Engineer: The target is regulatory protein RecX: MREQEGGGERRGGREGRTELPPQSPEEQARAICLRLLTGSPRTRRQLADALHKRGIPEEVSQQVLSRYEEVGLIDDAAFAGAWVESRHRGRGLARRALAQELRTKGVHATLVEEALELLDSDQEERTARELVERKLRSTRGLERDKRIRRLAGMLARKGYPEGMALRVVRRALETEGEDADDLGYPGE

The starting minibinder is: EKDELEKLEKLLESYSEKQKKGFLYILKEGEPEEAKIIKEIFKKSPKESRKEFLKFLEEIEKEQ

The predicted pose of the binder on its target:
């Protein structure tokens, strides 16, 4: 064994002799996935990306991920449904922004569409009105056109359709003026 | 550790029933190192979190 010569040179890469064999790529992949999954819910894509960054071979990654999906640990449909509910109620995100976030997380388009069915357009419009109402007073020092741009821009960033956003904003500004006039308050 | 407990409680609420059954399956039928990893994560939690986790596993097992 020519490689066994002790010629004063240090030879890297001694297989199995220098240390106990490391975990197999499969064992490494399972450990990574389980630690991530026990930390928070994850999409299949998020786990695949983590495995890729750790140098796990693609074939091994897909075998492990498919097994965890089959047994239910990976559940992109449930992830998407929970995401839609949480982000709409917590941050007021509408369909377009929710779809973009889910696509970025790697959720398949059909699962994204199914999850968005939990959010109808009437609910979106109610949330849009609430968001505008909370911001309305903070824009009173601005010209009407600037108020419209700021409020509609906020809704656009949250994923509301432009037509709905403009309609909601203009209605809120109109109602604000009517309420101030009716109650005799200064034009706030 | 207290932050870990709060994260665990929120995670249990966020898992689907399918996912909960998946964790149970791995603990019962999976590879030994898989069960060890899951148990190690929950062993580091305060006693109350371990009790809640064990209760969750028992409920899933009864439904099988």
């Amino acid at each position: 064994m020519r490689e066994q010569e002790g010629g004063g040179e240090r030879r890297g890469g001694r297989e199995g002799r220098t240390e106990l064999p490391p975990q197999s790529p499969e064992e490494q992949a399972r450990a990574i996935c389980l630690r991530l999954l026990t930390g928070s819910p994850r999409t299949r894509r998020q786990l695949a990306d983590a495995l890729h960054k750790r140098g796990i071979p693609e074939e091994v990654s897909q075998q492990v991920l498919s097994r965890y999906e089959e047994v239910g640990l990976i559940d992109d449909a449930a992830f998407a449904g929970a995401w839609v509910e949480s982000r709409h109620r917590g941050r007021g995100l509408a369909r377009r922004a929710l779809a973009q976030e889910l696509r970025t997380k790697g959720v398949h388009a059909t699962l994204v569409e199914e999850a968005l069915e939990l959010l109808d357009s009437d609910q979106e419009e109610r949330t849009a009105r609430e968001l505008v109402e909370r911001k309305l007073r903070s824009t009173r020092g601005l010209e009407r056109d600037k108020r419209i741009r700021r409020l509609a821009g906020m809704l656009a960033r949250k994923g509301y359709p432009e037509g709905m956003a403009l309609r909601v904003v203009r209605r809120a500004l109109e109602t604000e003026g009517e309420d101030a006039d009716d109650l005799g308050y200064p034009g706030e | 550790e207290k932050d870990e407990l709060e994260k665990l409680e929120k995670l249990l609420e966020s898992y689907s029933e399918k996912q909960k059954k998946g964790f149970l399956y791995i603990l019962k039928e999976g590879e030994p190192e898989e069960a060890k990893i899951i148990k190690e994560i929950f062993k580091k939690s305060p006693k109350e979190s371990r009790k809640e986790f064990l209760k969750f596993l028992e409920e899933i097992e009864k439904e099988q």

Analyst: All structures and outcomes here are computed predictions, untested by experiment.

Engineer: What does Leu11Tyr/Lys18Phe/Glu33Asp/Glu34Asp do to the binder?

Analyst: It is predicted to impair binding greatly. In helix 3, Asp33 loses its salt bridge to target Arg30. Asp34 keeps its own but loses target Arg67 and Tyr68, suggesting aspartate is short of reach. Tyr11 in helix 1 gives up target Gly39, while Phe18 in helix 2 adds target Val71.

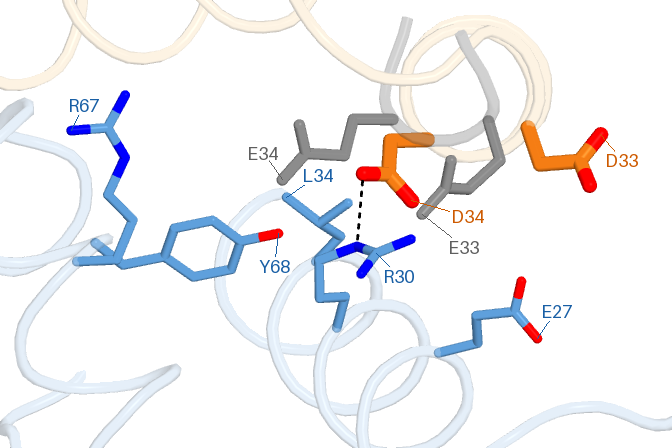
Glu34Asp and Glu33Asp near target Arg30, Arg67 and Tyr68, with old side chains gray, new ones orange and target residues blue. These views use one predicted model apiece and draw its polar contacts as dashes; some don't hold up in repeat predictions, and the text doesn't count them.

Engineer: And Phe23Tyr/Ile37Phe, in helices 2 and 3?

Analyst: Predicted binding is impaired. Tyr23 loses packing against target Leu37, whose backbone also loses a hydrogen bond from binder Tyr15. Phe37 adds contact with target Arg35. The new hydroxyl may suit that nonpolar patch poorly, though neither mutation is isolated.

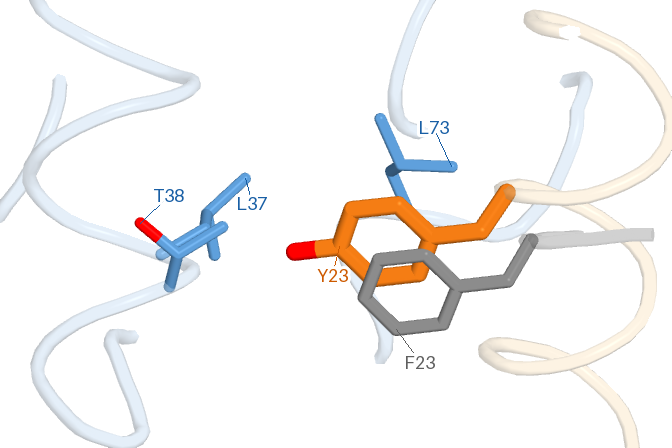
Phe23Tyr beside target Leu37, Thr38 and Leu73.

Engineer: What about Lys28Ala/Glu31Leu, in helix 2 and the following loop?

Analyst: This pair is expected to impair binding severely, leaving no reliable placement on the target. Lys28 has no lasting contact in the template and Glu31 only grazes target Arg30 and Arg67, so the contacts don't explain it.

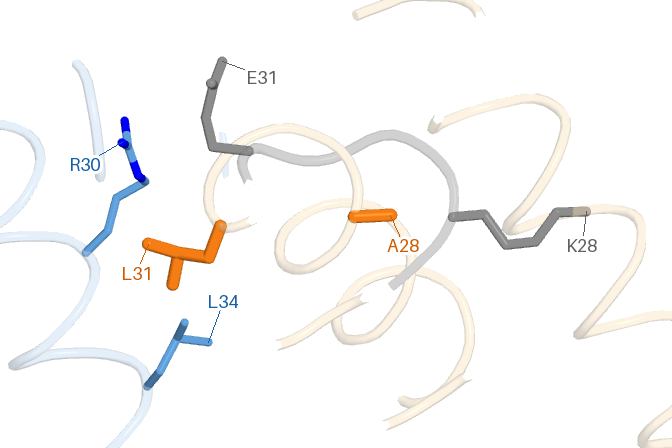
Glu31Leu and Lys28Ala with target Arg30 and Leu34.

Engineer: How does Ser16Thr/Ile26Glu fare?

Analyst: Modelled binding is greatly impaired, and the pose is uncertain. The template's loop residue Ser16 hydrogen-bonds to target Asp75, and Ile26 in helix 2 rests against target Tyr68. Burying a charge there could be costly.

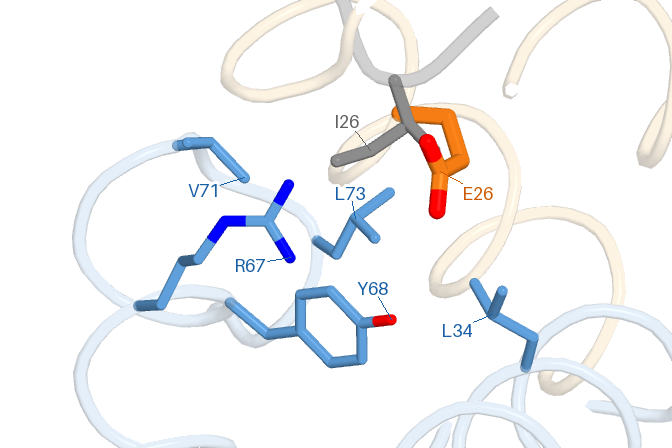
Ile26Glu overlaid on the template's pose, near target Tyr68, Val71 and Leu73.

Engineer: And Phe23Ser/Ile37Glu/Ile38Met/Ile41Phe?

Analyst: These are predicted to impair binding. Glu37 gains a salt bridge to target Arg35, but Phe41 loses that arginine, Met38 only brushes target Leu34, and Ser23 sheds most of the ring's contacts. Lost hydrophobic packing may outweigh the new charge pair.

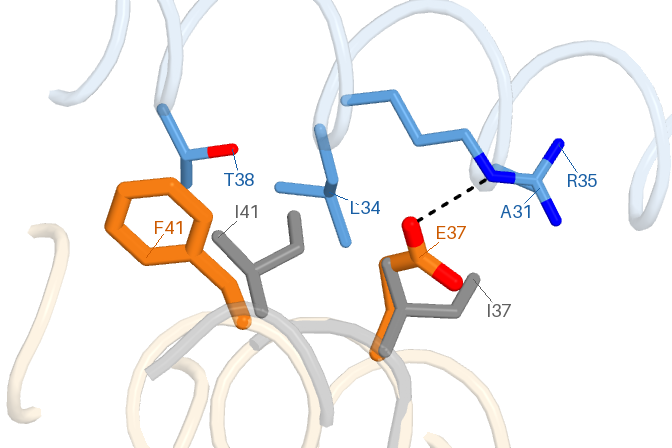
Ile37Glu and Ile41Phe beside target Leu34, Arg35 and Thr38.

Engineer: What happens with Glu9Ser/Glu31Leu?

Analyst: Predicted binding improves greatly, and this becomes the template. Leu31 now packs against target Arg30, plausibly along its nonpolar stem. Position 9 in helix 1 has no steady contact before or after, but binder Leu8 and Leu11 gain target Thr38 as binder Phe23 loses it and target Leu37. Glu31Leu fares badly alongside Lys28Ala, so it cannot take sole credit.

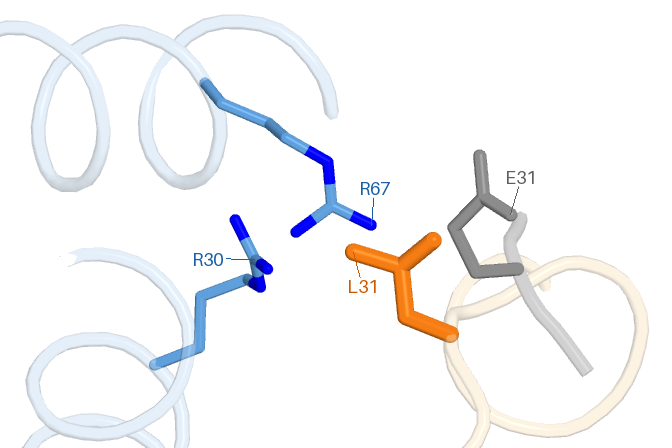
Glu31Leu with target Arg30 and Arg67.

Engineer: On that template, what about Pro32His/Glu33Phe/Ile37Leu/Glu40Asp, all in helix 3?

Analyst: A large impairment is predicted. Phe33 trades a salt bridge with target Arg30 for packing against target Glu27, and Leu37 loses target Ala31. Bridges from binder positions 40 and 34 to target Arg35 and Arg67 also vanish, so poorer charge pairing is a likely cause.

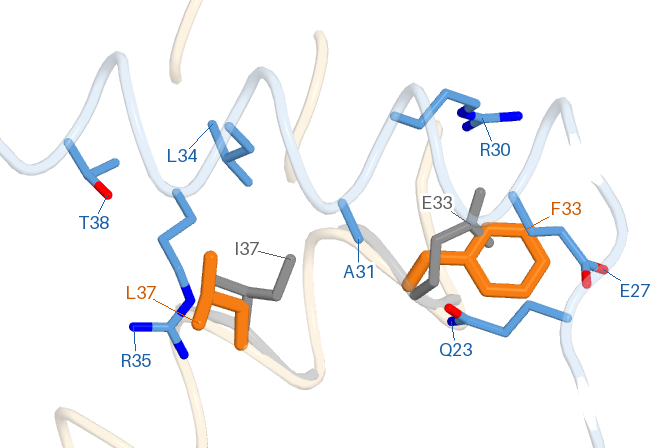
Ile37Leu and Glu33Phe near target Glu27, Arg30, Leu34 and Arg35.

Engineer: And Glu1Met/Tyr15Ala/Glu33Asp/Ile37Phe?

Analyst: This variant is predicted to improve binding, and all four mutations join the template. Asp33 keeps the bridge to target Arg30, Phe37 holds target Leu34 and Arg35 but not Ala31, and terminal Met1 makes no stable contact. Loop residue Ala15 loses target Leu37 and Leu73. Meanwhile, binder Lys7 gains a hydrogen bond to target Gly39's backbone, and binder Glu34 packs against target Arg30. With gains and losses mixed, the cause is unclear.

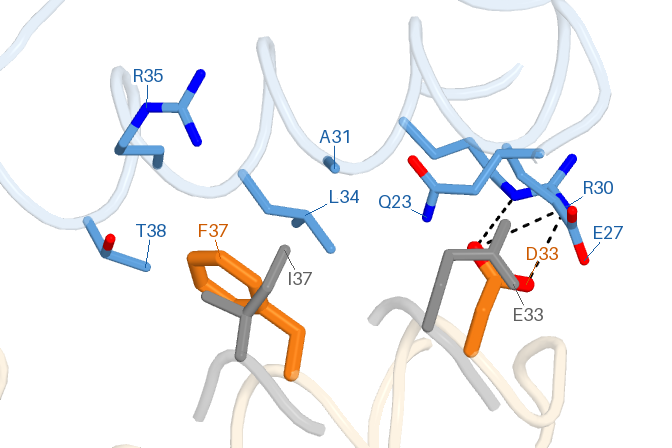
Ile37Phe and Glu33Asp near target Glu27, Arg30, Leu34 and Arg35.

Engineer: What does Asp33Asn/Glu34Asn/Lys36Arg/Ile41Met do from there?

Analyst: It sharply impairs predicted binding, with no dependable pose. In the template, Asp33 pairs with target Arg30, while Glu34 pairs with target Arg67 and hydrogen-bonds to target Tyr68. Neutral amides cannot form those salt bridges, which may explain the loss.

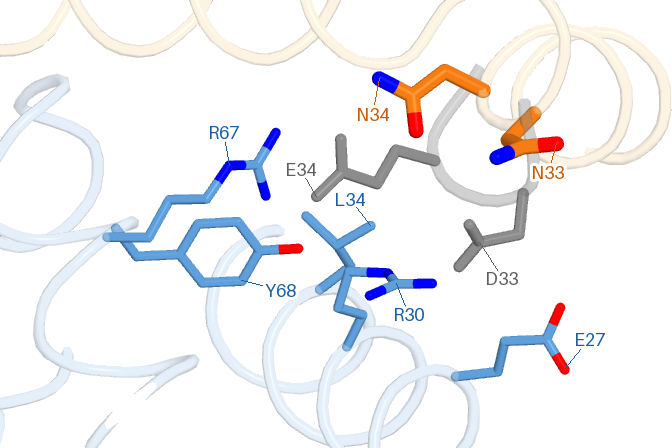
Glu34Asn and Asp33Asn overlaid on the template's pose, near target Arg30, Arg67 and Tyr68.

Engineer: How about Lys7Gln/Lys18Arg/Gly30Ser/Glu34Asp?

Analyst: Binding is expected to be heavily impaired. Gln7 loses the hydrogen bond to target Gly39, and Asp34 switches its bridge from target Arg67 to Arg30. Next to Ser30 in the loop, binder Leu31 loses both arginines. Arg18's new bonds to the backbone of target Glu69 and Ile74 apparently cannot compensate.

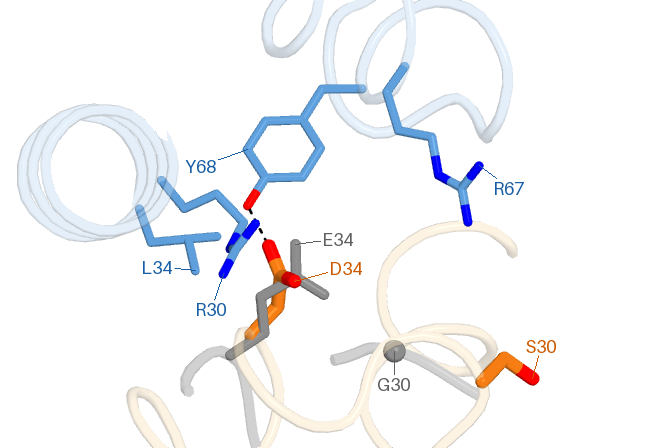
Glu34Asp and Gly30Ser with target Arg30, Arg67 and Tyr68.

Engineer: And Lys18Asn/Phe23Ser, in helix 2?

Analyst: Together they greatly impair modelled binding. Asn18 exchanges packing against target Gly72 for a hydrogen bond to target Asp75, while position 23 only skims target Leu73 either way. Binder Lys7 loses its hydrogen bond and Leu31 its packing, so perhaps the helices shift.

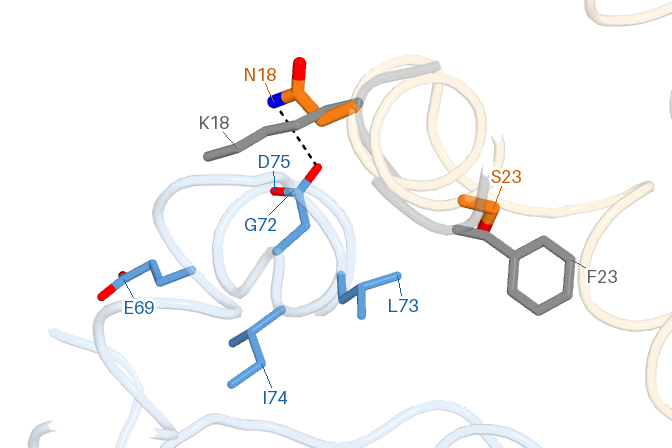
Lys18Asn and Phe23Ser near target Gly72, Leu73 and Asp75.

Engineer: What is the outcome for Asp33Ile/Glu34Trp?

Analyst: The prediction is severely impaired binding and an unresolved pose. Both acids facing target Arg30 and Arg67 become hydrophobic, probably leaving those charges unpartnered, and tryptophan may also crowd the site.

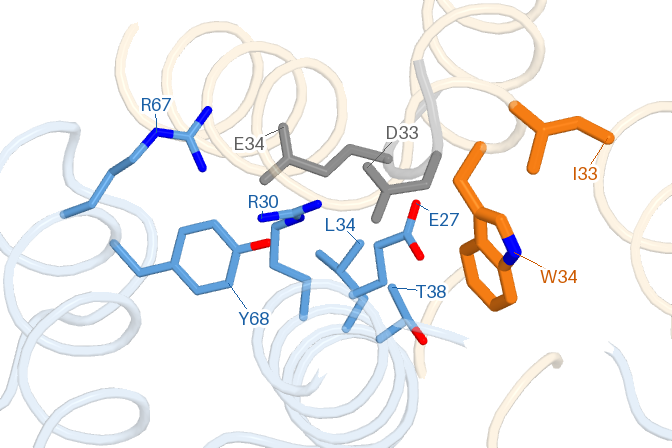
Glu34Trp and Asp33Ile overlaid on the template's pose, near target Arg30, Arg67 and Tyr68.

Engineer: And for Asp33Arg/Ile38His?

Analyst: Computed binding is greatly impaired, without a trustworthy complex. Arg33 could repel target Arg30, the aspartate's partner. Binder Ile38 hardly reaches target Thr38, so any harm from histidine might come through the binder's own fold.

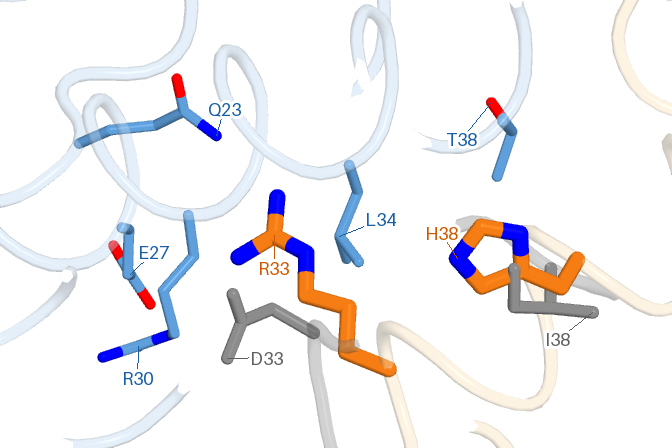
Asp33Arg and Ile38His overlaid on the template's pose, near target Glu27, Arg30 and Thr38.

Engineer: What about Gly30Leu/Asp33Tyr/Lys36His/Phe37Tyr?

Analyst: That set is predicted to impair binding badly, and the binder cannot be placed with confidence. Tyr33 removes the charge that pairs with target Arg30, and replacing flexible Gly30 may strain the binder's loop. Their effects cannot be separated.

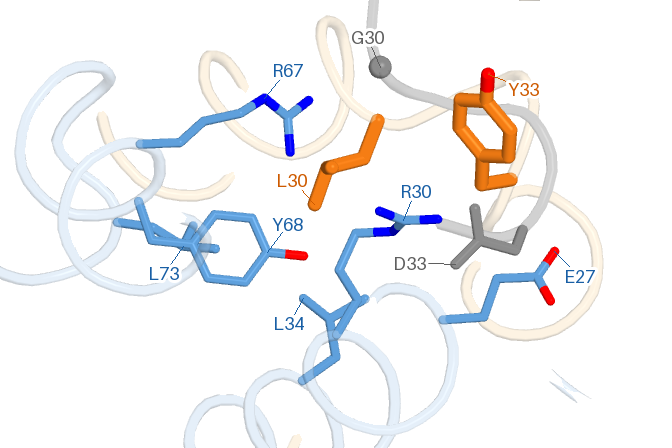
Asp33Tyr and Gly30Leu overlaid on the template's pose, near target Glu27, Arg30 and Arg67.

Engineer: How does Gly30Ala/Glu34Ala/Phe37Tyr/Ile41Ala compare?

Analyst: Expected binding is strongly impaired, with no settled pose. Ala34 cannot reproduce glutamate's bonds to target Arg67 and Tyr68, and Tyr37 adds a polar group near target Leu34. Either could contribute.

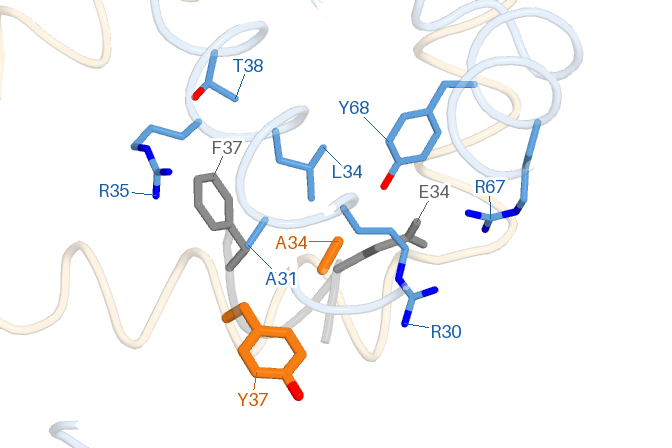
Glu34Ala and Phe37Tyr overlaid on the template's pose, near target Leu34, Arg35, Arg67 and Tyr68.

Engineer: And Leu8Met/Gln19Asn/Leu31Gly/Ile41Phe?

Analyst: They greatly impair predicted binding, leaving the arrangement uncertain. The template's Gln19, in helix 2, hydrogen-bonds to target Leu73's backbone, which asparagine may not reach. Gly31 removes the side chain lying against target Arg30 and Arg67, and Met8 may alter packing at target Thr38.

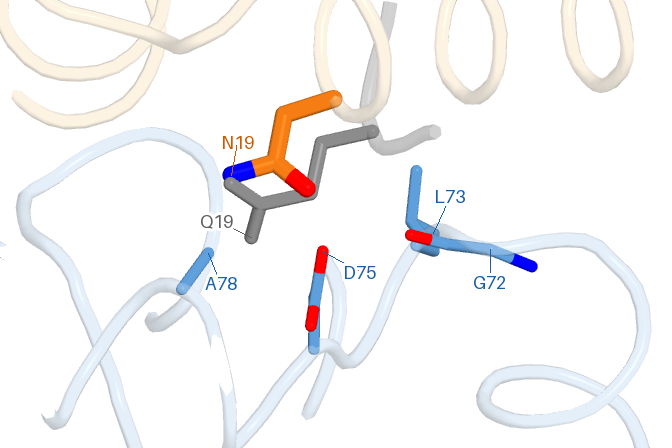
Gln19Asn overlaid on the template's pose, near target Leu73 and Asp75.

Engineer: What does Leu8Ser/Leu31Lys/Glu34Ile/Phe37Gln do?

Analyst: It is predicted to impair binding severely, and no reliable pose emerges. Lys31 adds positive charge near target Arg30 and Arg67 just as Ile34 removes an acid. Ser8 and Gln37 probably weaken packing against target Thr38 and Leu34.

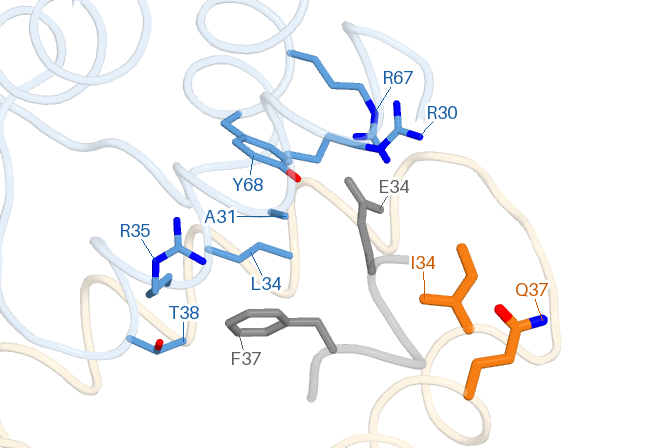
Glu34Ile and Phe37Gln overlaid on the template's pose, near target Leu34, Arg35, Arg67 and Tyr68.

Engineer: Which design is best overall?

Analyst: The template carrying Glu1Met/Glu9Ser/Tyr15Ala/Glu31Leu/Glu33Asp/Ile37Phe, with greatly improved predicted binding over the start: MKDELEKLSKLLESASEKQKKGFLYILKEGLPDEAKFIKEIFKKSPKESRKEFLKFLEEIEKEQ

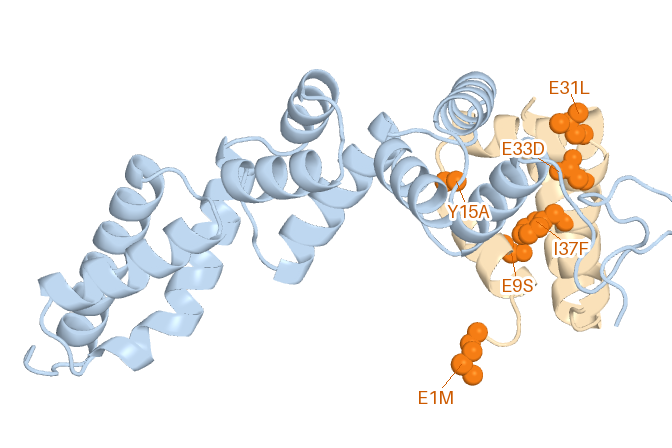
The final complex, with the target pale blue, the binder pale orange and side chains that differ from the start as orange spheres.

Engineer: So what does RecX want from a binder?

Analyst: The predictions favor acids and nonpolar packing around its arginines. That means aspartate or glutamate at binder position 33 for target Arg30, glutamate at 34 for target Arg67 and Tyr68, and leucine at 31 against both arginines. Position 37 suits phenylalanine or isoleucine against target Leu34 and Arg35.

Along the target's stretch from Tyr68 to Asp75, the best design keeps packing from binder Lys18, Tyr25 and Ile26, and hydrogen bonds from Ser16 and Gln19. Binder Lys7 bonds to target Gly39, while binder Leu8 and Leu11 cover target Thr38.

The predictions disfavor removing either acid at 33 and 34, shortening Glu34, or putting charged or small polar groups in place of the binder's hydrophobic contacts. Every variant combines mutations, so these single-position preferences remain inferences.